# A Minibinder at the Surface of an HxlR-Type Domain

A tyrosine, set on a strand just beyond a pair of prolines, marked the site. The target was an HTH hxlR-type domain-containing protein from Actinomycetes, and the binder a helical minibinder of 81 residues.

Target sequence: MVTMAGAGRDCSIANALGVVGERWSLLALREVLLGERRFDQIARNTGASRDILAARLRTLVERGVLAKVRYQEHPPRYEYVPTEAGRALRPILLGLMEWGDRYVTDGPGPTRWEHDCGAELHPEMVCGHCHAPVLPGTTTLVRLGQVR

Starting binder: MSNADVVDYFSGWVDEYTDEHGDEAFIDELIRQARENGEFEGFLEELVRRFKQAAEEEPAVREQAQAYVAFLEEILERARQ

Structure prediction before any mutation:
Amino acid sequence: MVTMAGAGRDCSIANALGVVGERWSLLALREVLLGERRFDQIARNTGASRDILAARLRTLVERGVLAKVRYQEHPPRYEYVPTEAGRALRPILLGLMEWGDRYVTDGPGPTRWEHDCGAELHPEMVCGHCHAPVLPGTTTLVRLGQVR
Amino acid sequence: MSNADVVDYFSGWVDEYTDEHGDEAFIDELIRQARENGEFEGFLEELVRRFKQAAEEEPAVREQAQAYVAFLEEILERARQ
């Protein structure tokens, strides 16, 4: 887990943002999850400056979201691949896409996925125990992290 | 520029050159320039120093920096033969 400096409420969301919350971090991860493994392609597809992208990728590697893997020996050449933790962020990115498509994008979303059921993918958060949708009025707060 | 930034920029140079010209052309060019130009040989020696420091300081680039040290030391050895 990333240790967060500073004040604020004790919060797993804040801890996650310490890993992926910098500008460009989730977009770099998105590209790697789409299969782009090399720095220059990730830079082109995100539009991030090379200095900023390099810093974000280093953080993602240090925090165990990505791994940098050697695929050639002479000369040595490297690519980025997602870890288990990185792959676990994919449903979260798809949820962000759905939110952005619904509330931010004018018109049809620019990226479409088809689910194995044959329909266009529209991700939905469900309770892992009963699989019902997580909707307003279906949850009760039990404990709230304290402000430090 | 940090030592980790230098690792990343060298990685980009390797990719760019080898994509266009091939792996052997890159290796041959490094050896040729190191033989012909003491300033270039010194530049490669400085890269080795910076990559050693990056490997000590930056876990995210450690393995890559170590591989670059081994690669460049081999280039320098061949250039001196």

All structures and binding changes were computed predictions, not measurements. Each mutant was made from the baseline, the best binder up to that point.

## 1. Gly12 to Ile

Gly12, in binder helix 1, only grazed target Arg50. With isoleucine there, predicted affinity rose, and the mutant became the baseline. Ile12 rested against target Phe39, while binder Glu16 gained a salt bridge to target Arg50. The added side chain probably covered a nonpolar surface that glycine had left bare.

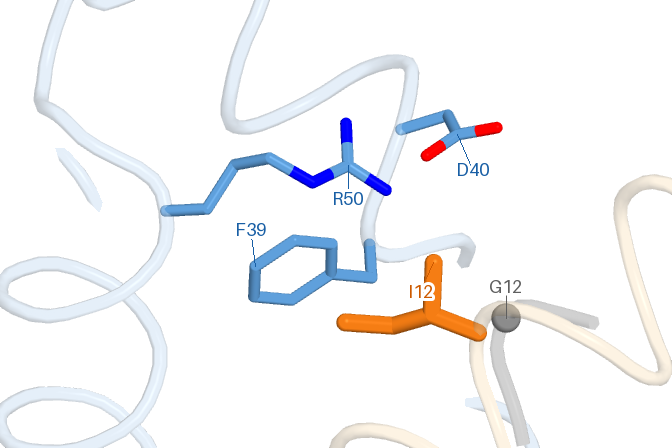
Gly12 to Ile near target Phe39 and Arg50, with the old residue gray, the new orange and the target's residues blue. Here and below, any dashes link polar atoms that lie close in one sampled model; the discussion ignores those that don't recur across predictions.

## 2. Asp5 to Trp and Ala67 to Phe

Asp5 in helix 1 formed a salt bridge with target Arg58, and Ala67 in helix 4 touched target Pro76. The pair was predicted to be detrimental to binding. Trp5 lay across target Ala54, Ala55 and Arg58, Phe67 met target Arg70, and binder Glu63 lost target Tyr78. Either the missing bridge or crowding near Glu63 could have been responsible.

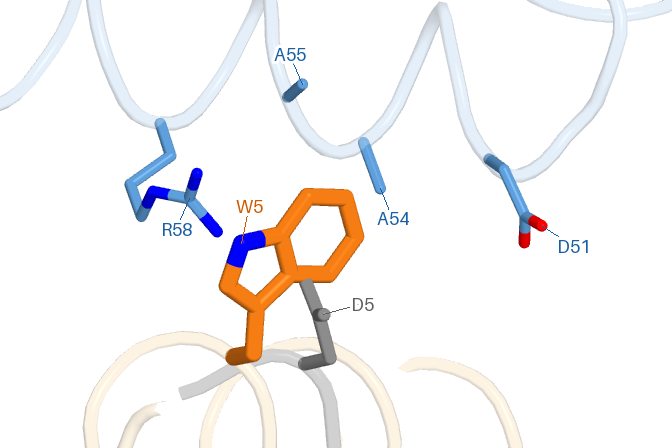
Asp5 to Trp, with target Ala54, Ala55 and Arg58.

## 3. Phe71 to Met

Phe71 in helix 4 covered the target loop at His74, Pro75 and Pro76. The computed outcome of methionine was no real change in binding, and the baseline stayed. Met71 still reached both prolines, suggesting that a flexible hydrophobic chain could stand in for the ring.

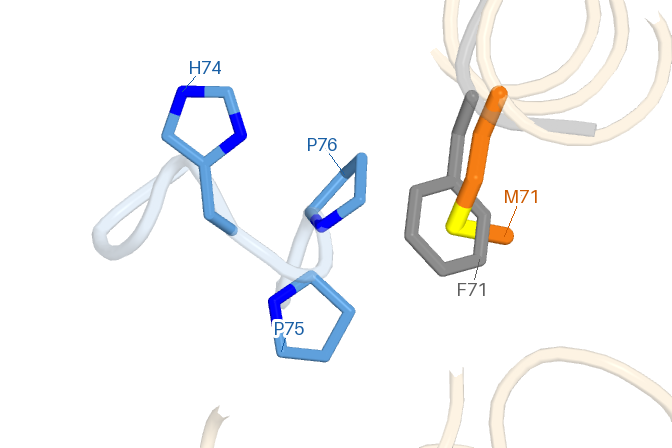
Phe71 to Met, with target His74, Pro75 and Pro76.

## 4. Ala60 to Glu and Glu63 to Arg

In helix 4, Ala60 touched target Glu62, while Glu63 paired with target Arg70 and hydrogen-bonded to target Tyr78. With both mutations, modelled affinity fell. Glu60 touched target Arg58 but approached the like-charged target Glu62, and Arg63 merely brushed the tyrosine. Repulsion and lost bonds were both plausible causes.

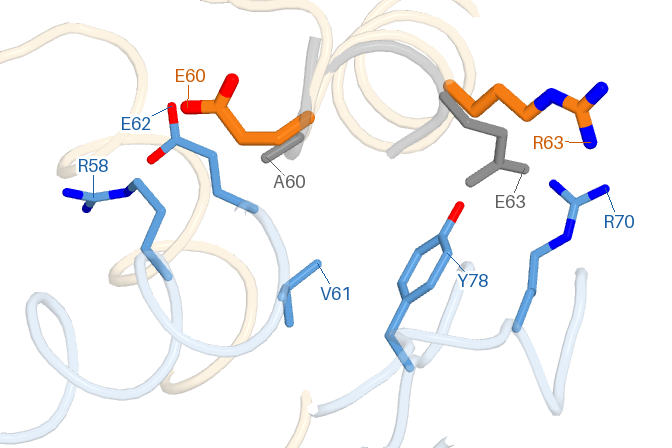
Ala60 to Glu and Glu63 to Arg, with target Glu62, Arg70 and Tyr78.

## 5. Asp8 to Pro

Asp8 in helix 1 made salt bridges with target Arg58 and Lys68. Proline was predicted to harm binding relative to the baseline. Pro8 touched only target Ala54. Losing the charge pairs probably mattered, and proline, which lacks a backbone amide hydrogen, may also have strained the helix.

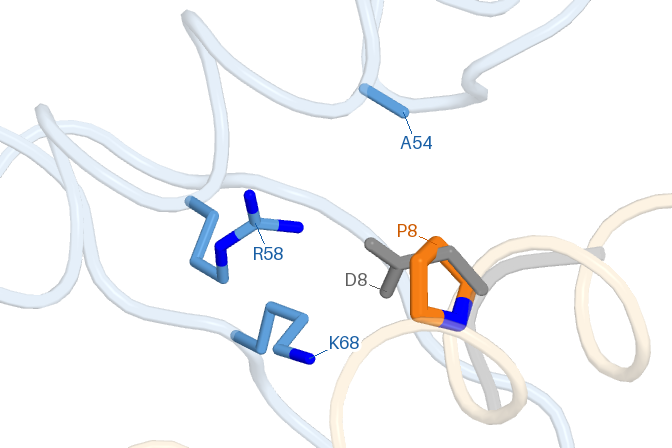
Asp8 to Pro, with target Ala54, Arg58 and Lys68.

## 6. Ile27 to Met and Gln64 to Asp

Ile27 in helix 2 touched target His74; Gln64 in helix 4 lay against target Lys68 and Tyr78, hydrogen-bonding to the lysine. The predicted outcome was a loss of binding. Met27 kept the histidine contact and Asp64 formed a salt bridge with the lysine, but binder Glu63 let go of target Arg70 and Tyr78. The new bridge may not have repaid that disruption.

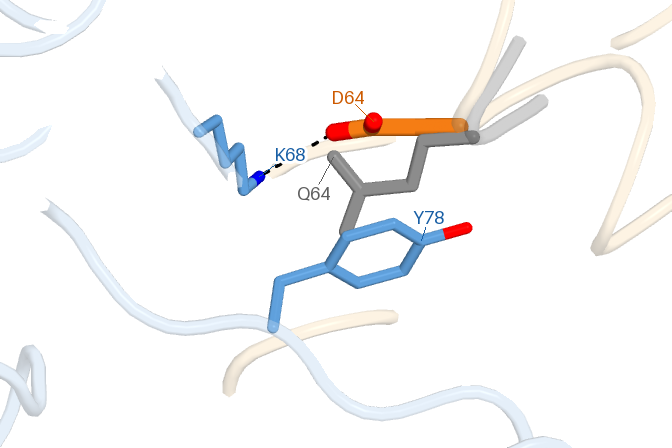
Gln64 to Asp, with target Lys68 and Tyr78.

## 7. Asp8 to Tyr and Asp15 to Gln

Both helix 1 aspartates formed salt bridges, Asp8 with target Arg58 and Lys68, and Asp15 with target Arg38 and Arg77. With both replaced, predicted affinity fell sharply. Tyr8 leaned on the same partners and Gln15 hydrogen-bonded to target Tyr71, but the bridges were gone. Neutral contacts seemed a poor substitute on so basic a surface.

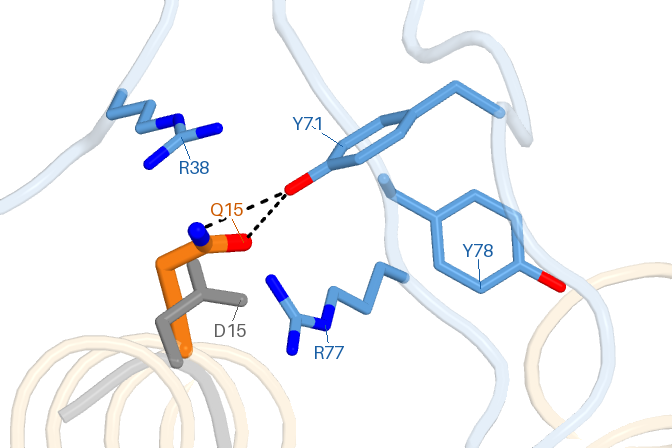
Asp15 to Gln, with target Arg38, Tyr71 and Arg77.

## 8. Asp23 to His and Glu63 to Asp

Asp23 in helix 2 hydrogen-bonded to target Gln72 and touched target Pro75; Glu63 held target Arg70 and Tyr78. Together the mutations were expected to weaken binding. His23 retained only the proline contact, and Asp63 scarcely reached either partner. Aspartate kept the charge but, being a methylene shorter, apparently lacked the reach, although its effect was not isolated.

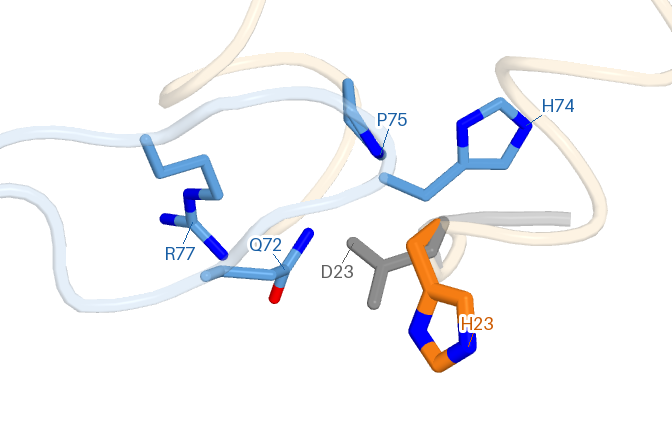
Asp23 to His, with target Gln72 and Pro75.

## 9. Gln64 to Lys

The baseline's Gln64 hydrogen-bonded to target Lys68 and rested on target Tyr78. The modelled outcome of lysine was a large loss of binding. Lys64 still touched both residues, but a close pair of positive charges replaced the hydrogen bond, making repulsion the likely cause.

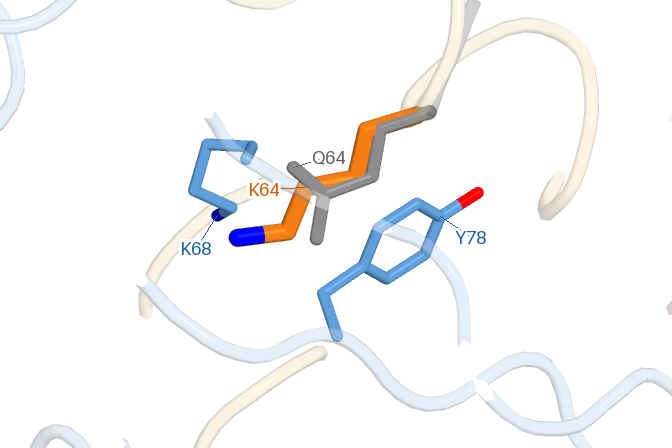
Gln64 to Lys, with target Lys68 and Tyr78.

## 10. Asp23 to Lys and Glu63 to Leu

Asp23 engaged target Gln72 and Pro75, and Glu63 engaged target Arg70 and Tyr78. With these mutations, computed affinity dropped steeply. Neither Lys23 nor Leu63 made more than glancing contact. The loss of polar bonds was probably compounded by a more positive binder facing a basic site.

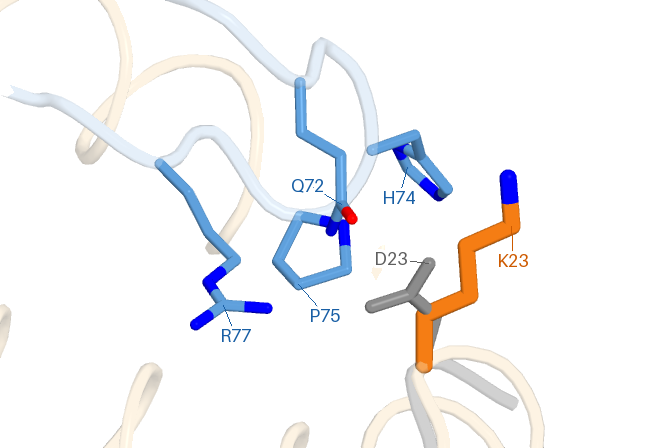
Asp23 to Lys, with target Gln72, His74 and Pro75.

## 11. Ala67 to Tyr

Ala67 sat against target Pro76. Tyrosine was predicted to be detrimental to binding. Tyr67 kept that contact and hydrogen-bonded to target Arg70, yet binder Glu63 lost target Tyr78, as in the Phe67 mutant. A large ring here seemed to displace the glutamate one helical turn away.

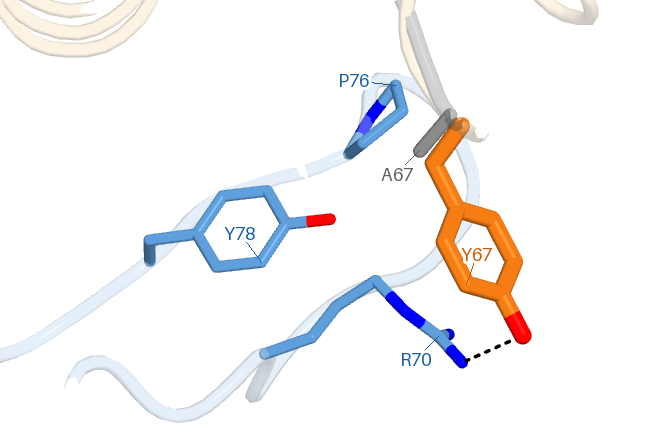
Ala67 to Tyr, with target Arg70, Pro76 and Tyr78.

## 12. Glu16 to Tyr and Ala60 to Val

Glu16 in helix 1 formed a salt bridge with target Arg50, and Ala60 touched target Glu62. The predicted outcome was a gain in binding, and both mutations entered the baseline. Tyr16 found no lasting target contact, whereas Val60 nestled against target Arg58, Val61 and Glu62. Fuller packing on that target helix could explain the gain, but neither mutation was tested alone.

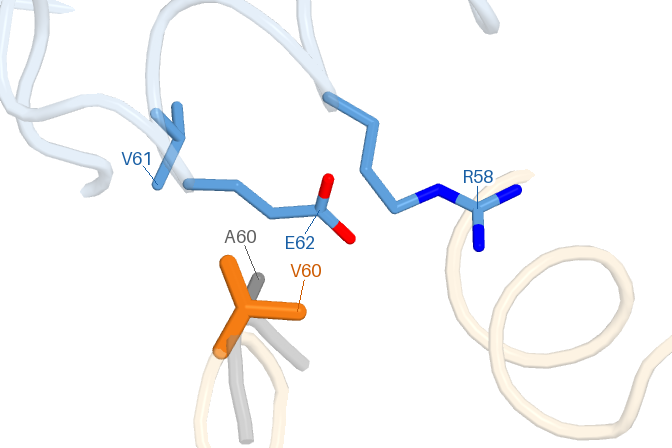
Ala60 to Val, with target Arg58, Val61 and Glu62.

## 13. Ile12 to Phe and Gln64 to Met

Ile12 touched target Phe39, while Gln64 hydrogen-bonded to target Lys68 beside target Tyr78. With both mutations, predicted affinity rose, giving a new baseline. Phe12 spanned target Phe39, Ala54 and Tyr80, and Met64 kept the glutamine's packing without its hydrogen bond. Binder Ser11 now bonded to target Lys68, and binder Tyr68 to the backbone of target Pro76. Broader nonpolar burial probably helped, though the credit could not be divided.

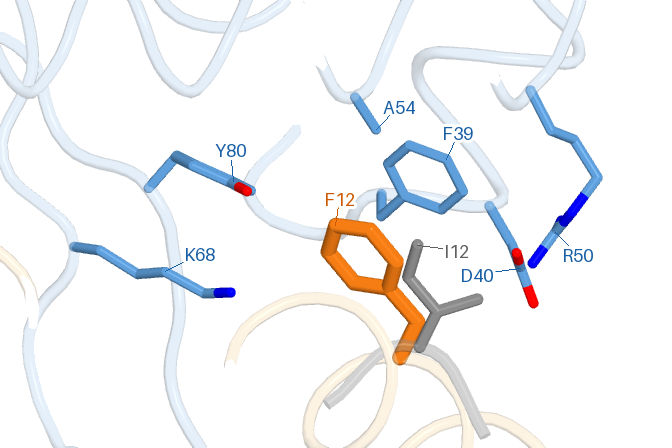
Ile12 to Phe, with target Phe39, Ala54 and Tyr80.

## 14. Phe12 to Tyr

Phe12 lay among target Phe39, Ala54 and Tyr80. Tyrosine was predicted to be neutral for binding and was not kept. Tyr12 stayed on target Phe39 and hydrogen-bonded to target Tyr80, but left the alanine. The new bond perhaps just offset the lost packing.

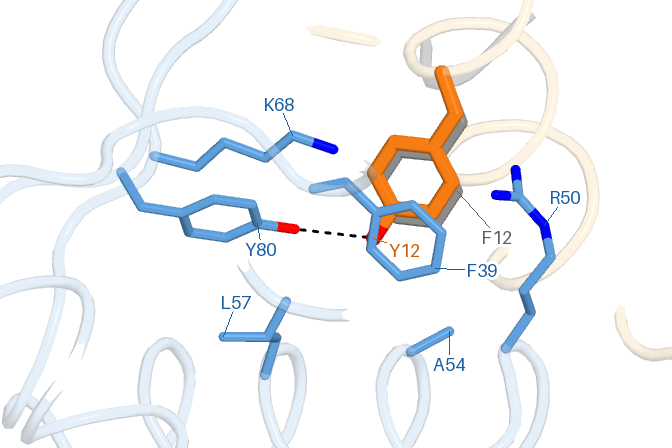
Phe12 to Tyr, with target Phe39, Ala54 and Tyr80.

## 15. Asp15 to Lys

Asp15 paired with target Arg38 and Arg77. The computed outcome of reversing its charge was a severe loss of binding. Lys15 sat near target Arg77 with neither bridge intact, and binder Asp19 lost its own bridge to target Arg38. Attraction had presumably turned into repulsion.

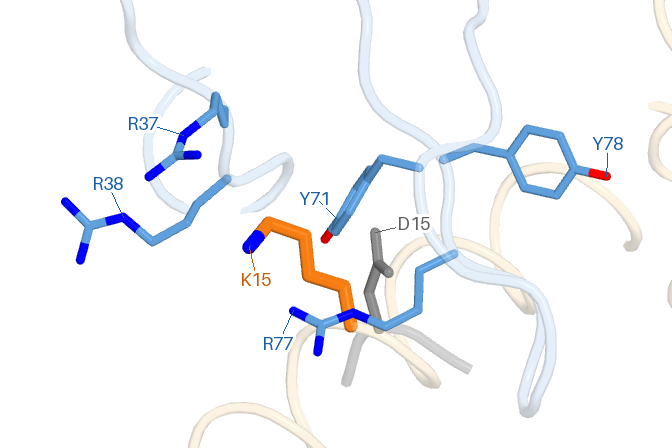
Asp15 to Lys, with target Arg38 and Arg77.

## 16. Thr18 to Ile and Phe26 to Leu

Thr18 in helix 1 hydrogen-bonded to target Arg77, and Phe26 in helix 2 touched target Pro75. With both mutations, predicted affinity stayed where it was, as did the baseline. Both new side chains met the proline, and Ile18 also leaned on the arginine. Nonpolar contact may have compensated for the missing hydrogen bond.

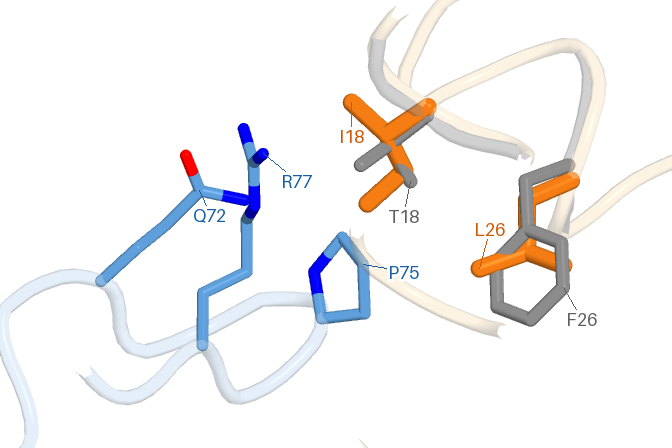
Thr18 to Ile and Phe26 to Leu, with target Pro75 and Arg77.

## The final design

Mutant 13 was the best overall, with far better predicted binding than the start. It carried Gly12 to Phe, Glu16 to Tyr, Ala60 to Val and Gln64 to Met.

Final binder: MSNADVVDYFSFWVDYYTDEHGDEAFIDELIRQARENGEFEGFLEELVRRFKQAAEEEPVVREMAQAYVAFLEEILERARQ

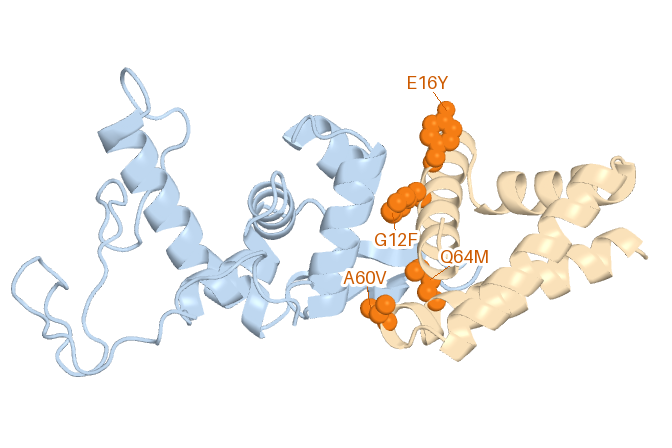
The final complex, with the target pale blue, the binder pale orange and side chains that differ from the start as orange spheres.

## What the target wants

The predictions favored acidic side chains facing the target's basic ones: Asp5 and Asp8 at target Arg58, Asp8 also at target Lys68, and Asp15 and Asp19 at target Arg38 and Arg77. Binder position 63 appeared to need glutamate's charge and length to hold target Arg70 and Tyr78, although it was never mutated alone, nor was binder Asp23, the partner of target Gln72.

Among these polar anchors, the predictions favored fitted nonpolar packing: an aromatic ring at binder position 12 against target Phe39 and, on the evidence of paired mutations, valine at 60 and methionine at 64. Binder positions 18, 26 and 71 tolerated hydrophobic substitutes beside the target's proline loop. The features to avoid were positive charge at binder positions 15 and 64, proline at 8, bulky rings at 67, and removal of the anchoring acids.